Engineer: The binder covers a patch of helices and loops on trans-L-3-hydroxyproline dehydratase from Eumetazoa.

The target is MEGAPAIPQLPPHDASTPALSVVDMHTGGEPLRIVLAGCPEVLGPTLLAKRRYMRQHLDHVRRRLLLEPRGHRDMYGAVLVRSELPDAHLGVLFMHNAGYSSMCGHAVLALGRFAVDFGLLSAPPAGAREVQVNIHCPCGLVAAFVACESGRSCGPVRFHSVPAFLLASDLTVDVPRHGKILVDIAYGGAFYAFVNAADLGLDVCLAKTKDLVDAASAVTAAVKAQFKITHPESEDLAFLYGTILTDGKDAYDEEPTTNICVFADEQVDRSPTGSGVTARIALQYHKGLLGLNQPRAFKSSTTGSMFTGSAVREAKCGDFKAVIVEVSGQAHYTGTASFTVEDDDPLKDGFLLK

The starting binder, a 92-residue minibinder, is MSLKEFLEKELEAFMKEFIKLYLKDESPEFIEKFKEEASKQFDEMHKALKEKGYVSYLSGGNLDGLLDEYDELADEAERRLKEALKEREKKR

The predicted pose of the binder on its target:
């Protein structure tokens, strides 16, 4: 008879600012805070117009949920919107601590599971073992494939990449304090430099995270200074997104290859990095180390979480031979929350220590 | 996709949805005026982005940077569109 204890209620306050209700998830350790309620309607005739509206008029929602004390450094969020595309099941605006992004691979995996479990699909086939969820992202329409049992998600989610390719291999880069380092550069939705951590005197599994971050940041700076990144479909606006330090295991093995991705302002990806797995599969495929439909496991050195990558189809990107890569990972719910915002709180719009 | 193709697709979607949402009760003459002005503003956005060196929607994998520039230009285009439509209404 005595079930769960009653949940205390907050004292009454002015209702002019509605509470923000969320579902929290993670994919491979990378968080996603999905907004359920309390965000005003995001206006606009298209997804890109809605993104602009959110940035201009509703950015306080991003700050309140993703910055301290309600969020934290390196936090991610999603606002769900209606899409103007008839084939889309939902539209999404991806948020992070500094703003908005066009794509977020770990979020796509989480949203695929969320869409199935929360019944966002209008008519999923009865008894289907896998459901396709079409997510309208700022980068375009992305299909997530969700393993299902009895109408509920039950396993990994997978999606297919943009055309991925190897830009340069065995590039010699002079990295301060480390000397001449061999670097591969590949594209999987973003450009990454790939370096065997051992060449920097580091064990990707055992080194302190700070040492890996410092070394990876030095590689990124050196590559930017010494090599011009270009994308065949854009004449001169490409840039190196970050550096992925690896255990050097590019040859196929049933055992996972381990890596750490350092990007942006010395941020560490807690997951194996979806676009990084994509780029590295293309790298391994181009070097003849993997074939089509040959899955490979990738492990995060920081959390031990795993993604699987597989080159599933040949493609082209300009003159580069490319592959479409299937990335697979598992998303988990971590909780729900309702956040109060008091109008006279001078810190209500959040802050970050750094 | 080239920057021009991207902007043409966005303009078409923008006009279609905007008319459906906000202008369905307006006269055909006002809707035509809206389409004309929106097209003009998108042409000006294309020129401004091209002058900043953007030539494709993917922009070498820096789509976030392209979208930030697009947002700033779209703000200005929205203001000009609203003003042009308001001035034409006054002259009726």
């Amino acid at each position: 008879m005595e079930g769960a204890p009653a949940i205390p209620q907050l004292p009454p306050h002015d209702a002019s600012t509605p509470a923000l209700s969320v579902v929290d998830m993670h994919t491979g350790g990378e968080p996603l805070r999905i907004v359920l309620a309390g965000c005003p309607e995001v206006l606009g005739p298209t997804l890109l117009a809605k993104r602009r509206y959110m940035r201009q008029h509703l950015d306080h929602v991003r700050r309140r949920l993703l910055l301290e004390p309600r969020g934290h450094r390196d936090m991610y969020g999603a606002v769900l919107v209606r899409s103007e595309l008839p084939d889309a099941h939902l539209g999404v605006l991806f948020m992070h601590n500094a703003g908005y992004s066009s794509m977020c691979g770990h979020a796509v995996l989480a949203l695929g599971r969320f869409a199935v479990d929360f019944g966002l699909l209008s008519a999923p086939p009865a008894g289907a073992r896998e459901v396709q969820v079409n997510i309208h992202c700022p980068c375009g329409l992305v299909a997530a494939f969700v393993a299902c049992e009895s109408g509920r998600s039950c396993g990994p989610v997978r999606f297919h990449s943009v055309p991925a390719f190897l830009l340069a291999s065995d590039l010699t880069v002079d990295v301060p304090r480390h000397g001449k380092i061999l670097v591969d550069i590949a594209y999987g939705g973003a450009f990454y430099a790939f370096v065997n951590a051992a060449d920097l005197g580091l064990d990707v599994c055992l080194a302190k995270t700070k040492d890996l971050v410092d070394a990876a940041s030095a590689v990124t700076a050196a590559v930017k200074a010494q090599f011009k990144i270009t994308h065949p479909e854009s004449e001169d606006l490409a840039f190196l997104y970050g550096t992925i330090l690896t255990d050097g295991k590019d040859a196929y093995d049933e055992e996972p290859t381990t890596n750490i991705c350092v990007f942006a302002d010395e941020q560490v990806d807690r997951s194996p990095t979806g676009s990084g797995v994509t780029a590295r599969i293309a790298l391994q495929y181009h070097k003849g180390l993997l074939g089509l439909n040959q899955p490979r496991a990738f492990k995060s050195s920081t959390t031990g979480s795993m993604f699987t990558g597989s080159a599933v189809r040949e493609a082209k990107c300009g003159d580069f031979k490319a592959v479409i890569v299937e990335v697979s990972g598992q998303a988990h719910y971590t909780g729900t929350a309702s956040f109060t915002v008091e109008d006279d709180d001078p810190l209500k719009d959040g802050f970050l220590l750094k | 996709m080239s920057l021009k193709e991207f902007l043409e697709k966005e303009l078409e979607a923008f006009m279609k949805e905007f008319i459906k949402l906000y202008l369905k009760d307006e006269s055909p003459e006002f809707i035509e005026k809206f389409k004309e002005e929106a097209s003009k503003q998108f042409d000006e956005m294309h020129k401004a982005l091209k002058e900043k060196g953007y030539v494709s929607y993917l922009s070498g994998g820096n789509l976030d940077g392209l979208l930030d520039e697009y947002d700033e230009l779209a703000d200005e285009a929205e203001r000009r569109l609203k003003e042009a439509l308001k001035e034409r209404e006054k002259k009726r």

How do they meet?

Analyst: The binder's first helix lies over target P45, T46 and L48, its third helix faces target R51, R52 and R55, and a binder loop runs past target C139 and E233. All structures and outcomes here are computed predictions, not measurements.

Engineer: Does E10T bind more tightly or more loosely than the starting design?

Analyst: Far more loosely, by prediction. Binder E10, in the first helix, hydrogen-bonds to target T46 and rests against T46 and L48. Threonine may be too short to do both, and the model cannot place this variant reliably.

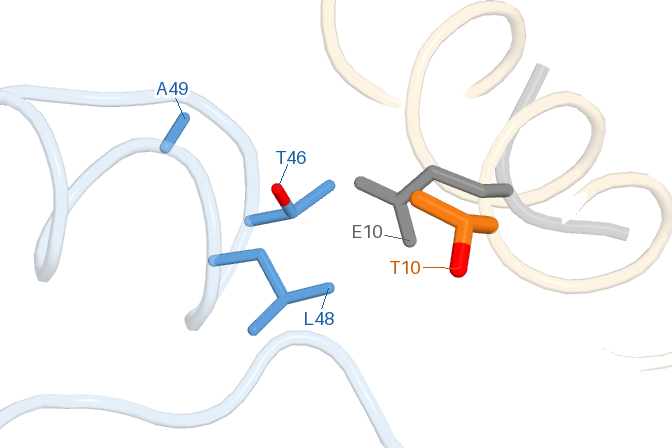
E10T near target T46 and L48, with the old side chain gray, the new one orange and target residues blue. The close-ups each come from a single predicted structure, whose polar contacts are dashed; the text follows the consensus of the predictions, so the two can differ.

Engineer: Is L67T a stronger binder?

Analyst: No, it is predicted to be weaker. In the third helix, L67 nestles against target L48 and R51, whereas the smaller, polar threonine holds no lasting contact. The binder shifts, and its loop loses contacts with target L237, P138 and F239.

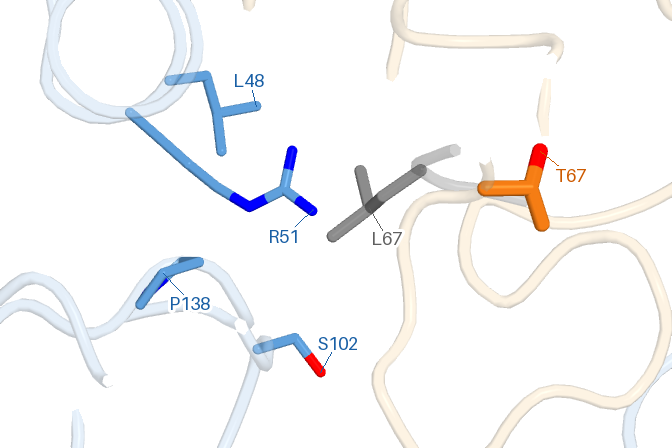
L67T near target L48, R51 and P138.

Engineer: True or false: E10L binds less well than the best design so far.

Analyst: True, far less well in the prediction, with no dependable placement. Leucine removes a negative charge near target E84 but cannot hydrogen-bond to T46, so greasy bulk alone seems insufficient.

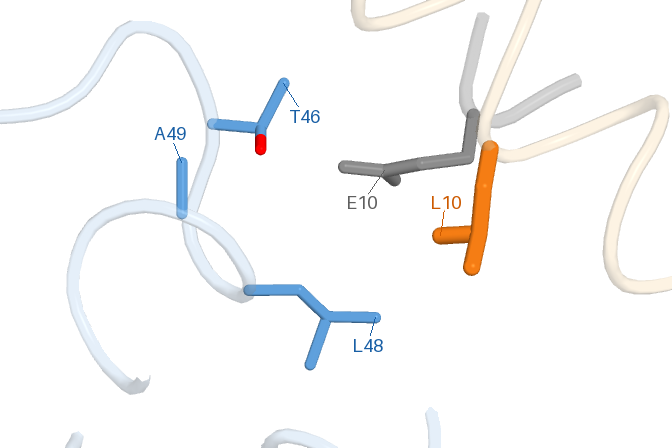
E10L near target T46 and L48.

Engineer: Does binding rise after G60K?

Analyst: No, predicted binding falls. The loop glycine's backbone hydrogen-bonds to target S234; lysine leans on target F239 instead, and binder Y57 switches its backbone partner from target P138 to C139. The loop may need glycine's flexibility here.

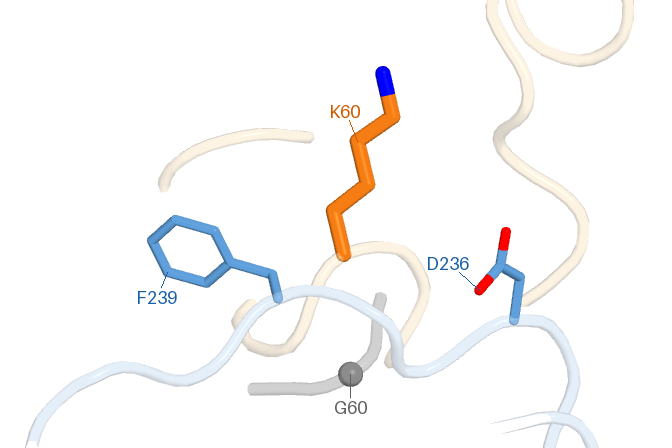
G60K near target D236 and F239, with the old binder laid onto the new pose.

Engineer: Is F18E/Y22K tighter or looser?

Analyst: Much looser, as modelled, with no clear binding position. In the first helix, F18 only grazes target P45, and Y22 grazes L43 and G44. Such light contacts hardly explain the loss; the rings may support the binder's own fold.

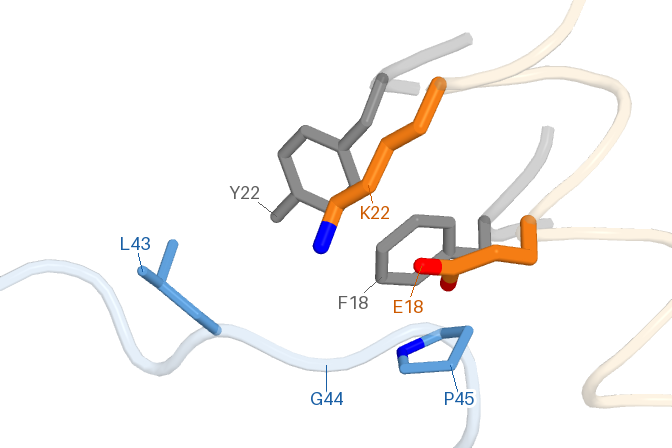
F18E/Y22K near target L43, G44 and P45.

Engineer: Does L67R/E78M make a stronger binder?

Analyst: No, a far weaker one is predicted, and its placement is uncertain. Arginine would bring positive charge beside target R51, while methionine gives up the third helix's salt bridge from E78 to target R52. Either could be responsible.

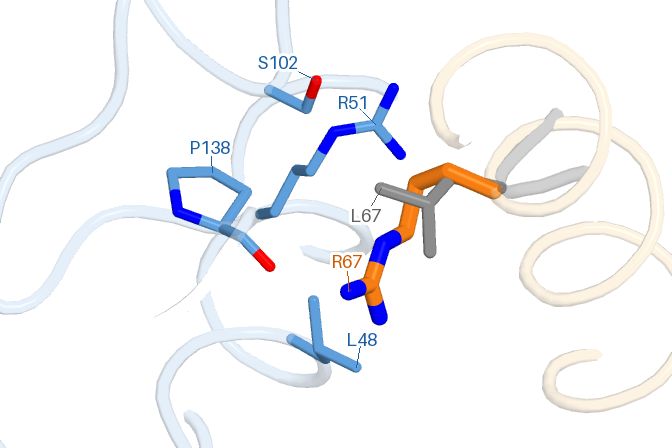
L67R near target L48 and R51, with the variant laid onto the earlier design's pose.

Engineer: True or false: D71Q/D75K weakens binding.

Analyst: True, the predicted loss is large, leaving no reliable arrangement. In the third helix, D71 forms salt bridges with target R51 and R55, while D75 pairs with R52 and hydrogen-bonds to Q56. Removing both acids and adding a lysine probably spoils the charge match.

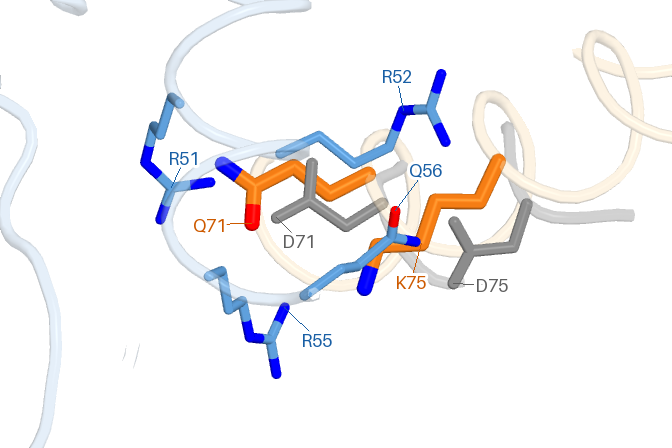
D71Q/D75K near target R51, R52, R55 and Q56, with the variant laid onto the earlier design's pose.

Engineer: Does binding go up with F18L?

Analyst: No, it drops sharply in the prediction, and the model finds no convincing fit. Leucine stays hydrophobic, so the ring's size or shape may matter, though its faint contact with target P45 does not show why.

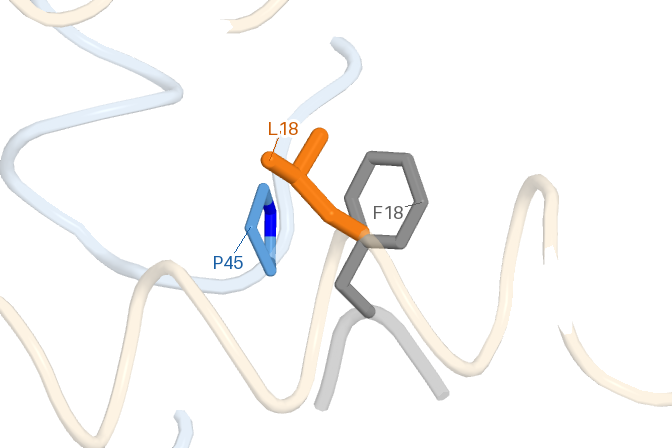
F18L near target P45, with the variant laid onto the earlier design's pose.

Engineer: Does G53V/D64Y hold more tightly or more loosely?

Analyst: Far more loosely, by prediction, with no settled position. Loop residue G53 skims target D236 and L237. D64, in the third helix, touches target S101 and hydrogen-bonds to both the side chain and backbone of S102. Tyrosine could disrupt those bonds, or valine could strain the loop.

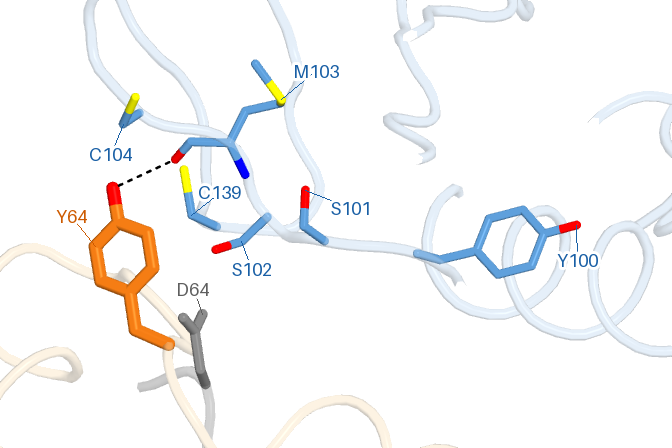
D64Y near target S101, S102 and M103.

Engineer: Is E10S a stronger binder?

Analyst: No, it is predicted to be far weaker and cannot be placed with confidence. Serine, like threonine, is polar but short. Together, the three substitutions suggest that this position needs both glutamate's reach and its hydrogen bond to target T46.

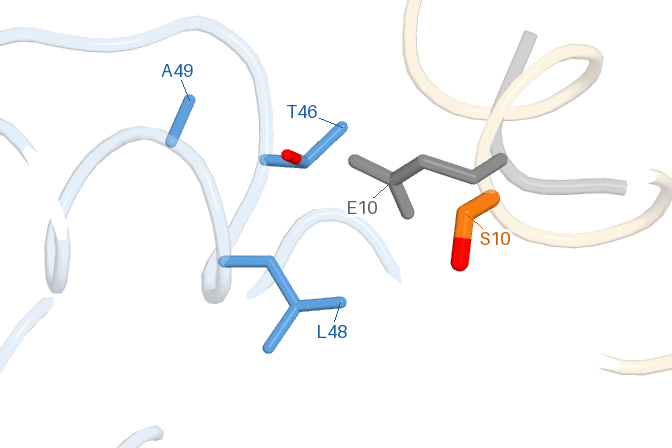
E10S near target T46 and L48.

Engineer: True or false: Y54S binds less well.

Analyst: True, according to the prediction. The loop tyrosine lies against target L237, whereas serine merely brushes D236. Binder D68 gains contact with target R55, but Y57 loses its bond to target P138. The ring probably helps seat the loop.

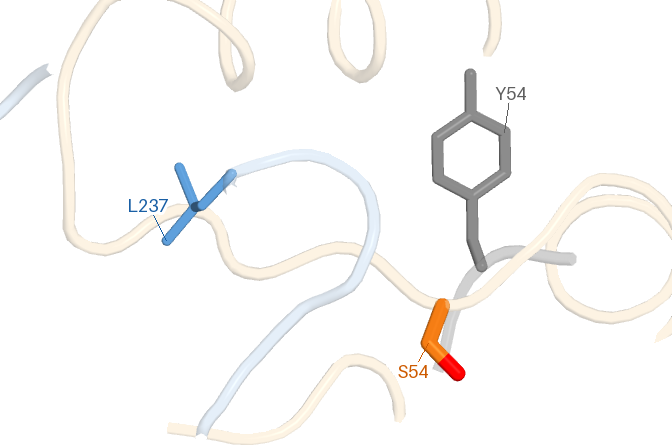
Y54S near target L237.

Engineer: Does binding rise after G61Q?

Analyst: Yes, predicted binding rises, making this the best design so far. The loop glycine lightly touches target Y187, G189 and F239. Glutamine still only skims the first two, and binder N62 loses contact with F239, so the contacts leave the gain unexplained.

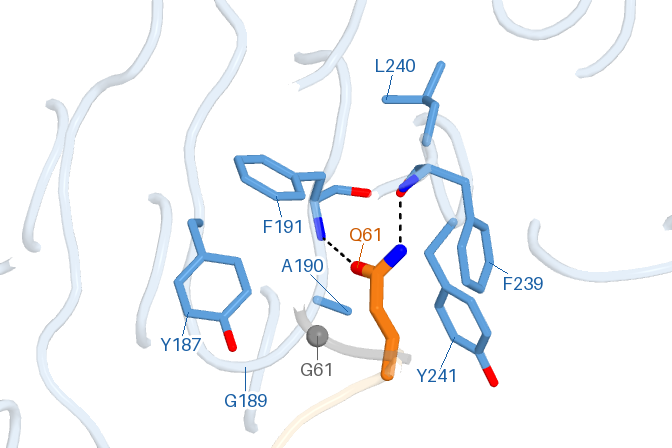
G61Q near target Y187, G189 and F239.

Engineer: With Q61 kept, is A13E/L58S tighter or looser?

Analyst: Looser, as modelled. In the first helix, E13 rests against target E84, which alanine hardly reached. In the loop, S58 trades leucine's packing against target E233 for a hydrogen bond, and binder S59 gains one to the backbone of target L141. The new bonds may not repay the lost packing, but the mutations are not separated.

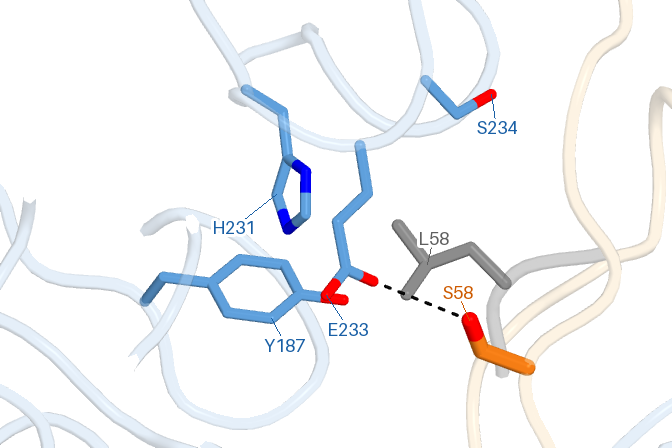
L58S near target H231, E233 and S234.

Engineer: Is F6I/E78K stronger than the G61Q design?

Analyst: No, it is predicted to be far weaker, with no trustworthy placement. Isoleucine replaces the first-helix ring that covers target L48, and lysine turns a salt bridge with target R52 into likely repulsion. Both could contribute.

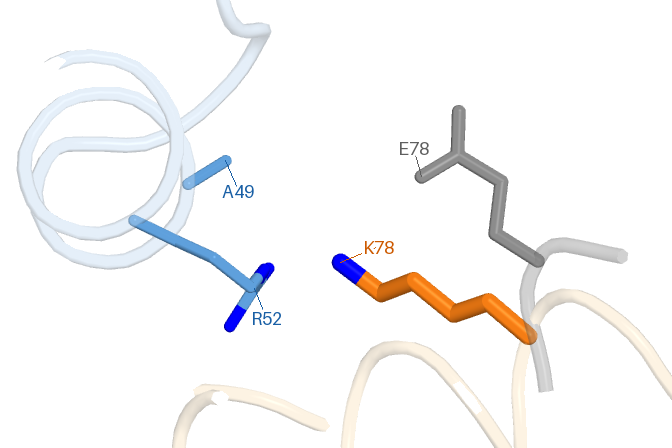
E78K near target A49 and R52.

Engineer: True or false: adding A13E/S56R to the G61Q design weakens binding.

Analyst: False; predicted binding improves, and this becomes the best design so far. E13 again meets target E84. Loop residue S56 loses its hydrogen bond to the backbone of target E233, which arginine only brushes, while binder D64 gains a backbone bond to target S102. Arginine may suit the acidic surroundings, but neither mutation can be credited alone.

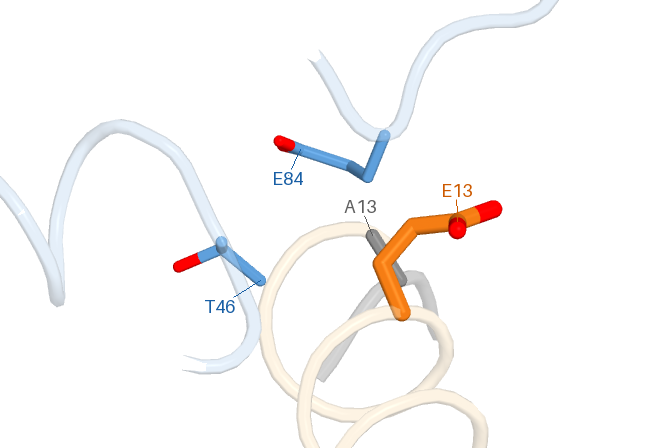
A13E near target T46 and E84.

Engineer: On that design, does binding rise after S59P?

Analyst: No, it stays about flat in the prediction, so S59 is kept. The loop serine hydrogen-bonds to the backbone of target C139, while proline makes only glancing contact with C139 and V162. That bond seems dispensable, or proline's rigidity may compensate.

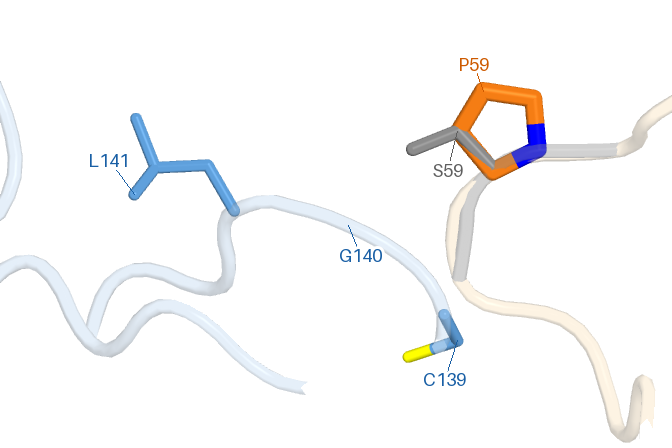
S59P near target C139, G140 and L141.

Engineer: Which design comes out best?

Analyst: A13E/S56R/G61Q, which is predicted to bind far better than the start, with a confidently modelled interface. In this complex, Q61 hydrogen-bonds to target Y187 and lies against V162, Y187 and L237.

Its sequence is MSLKEFLEKELEEFMKEFIKLYLKDESPEFIEKFKEEASKQFDEMHKALKEKGYVRYLSGQNLDGLLDEYDELADEAERRLKEALKEREKKR

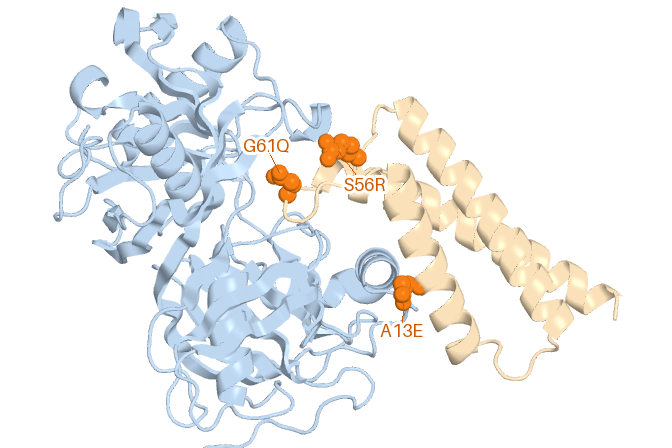
The whole final complex, with the target pale blue, the binder pale orange and the changed side chains as orange spheres.

Engineer: What does this target want from a binder?

Analyst: The predictions favor acids at binder positions 68, 71, 75 and 78 facing target R51, R52 and R55, and aspartate at 64 against target S102, though none of these is tested alone. Around target P45, T46 and L48, they favor glutamate at binder 10, phenylalanine at 18, leucine at 67 and probably phenylalanine at 6.

In the binder's loop, they favor tyrosine at 54, glycine at 60, glutamine at 61 and probably leucine at 58, with R56 and the first helix's E13 supported only as a pair. Position 59 tolerates proline. They disfavor shortening E10, shrinking the large hydrophobic side chains and placing positive charge opposite the target's arginines.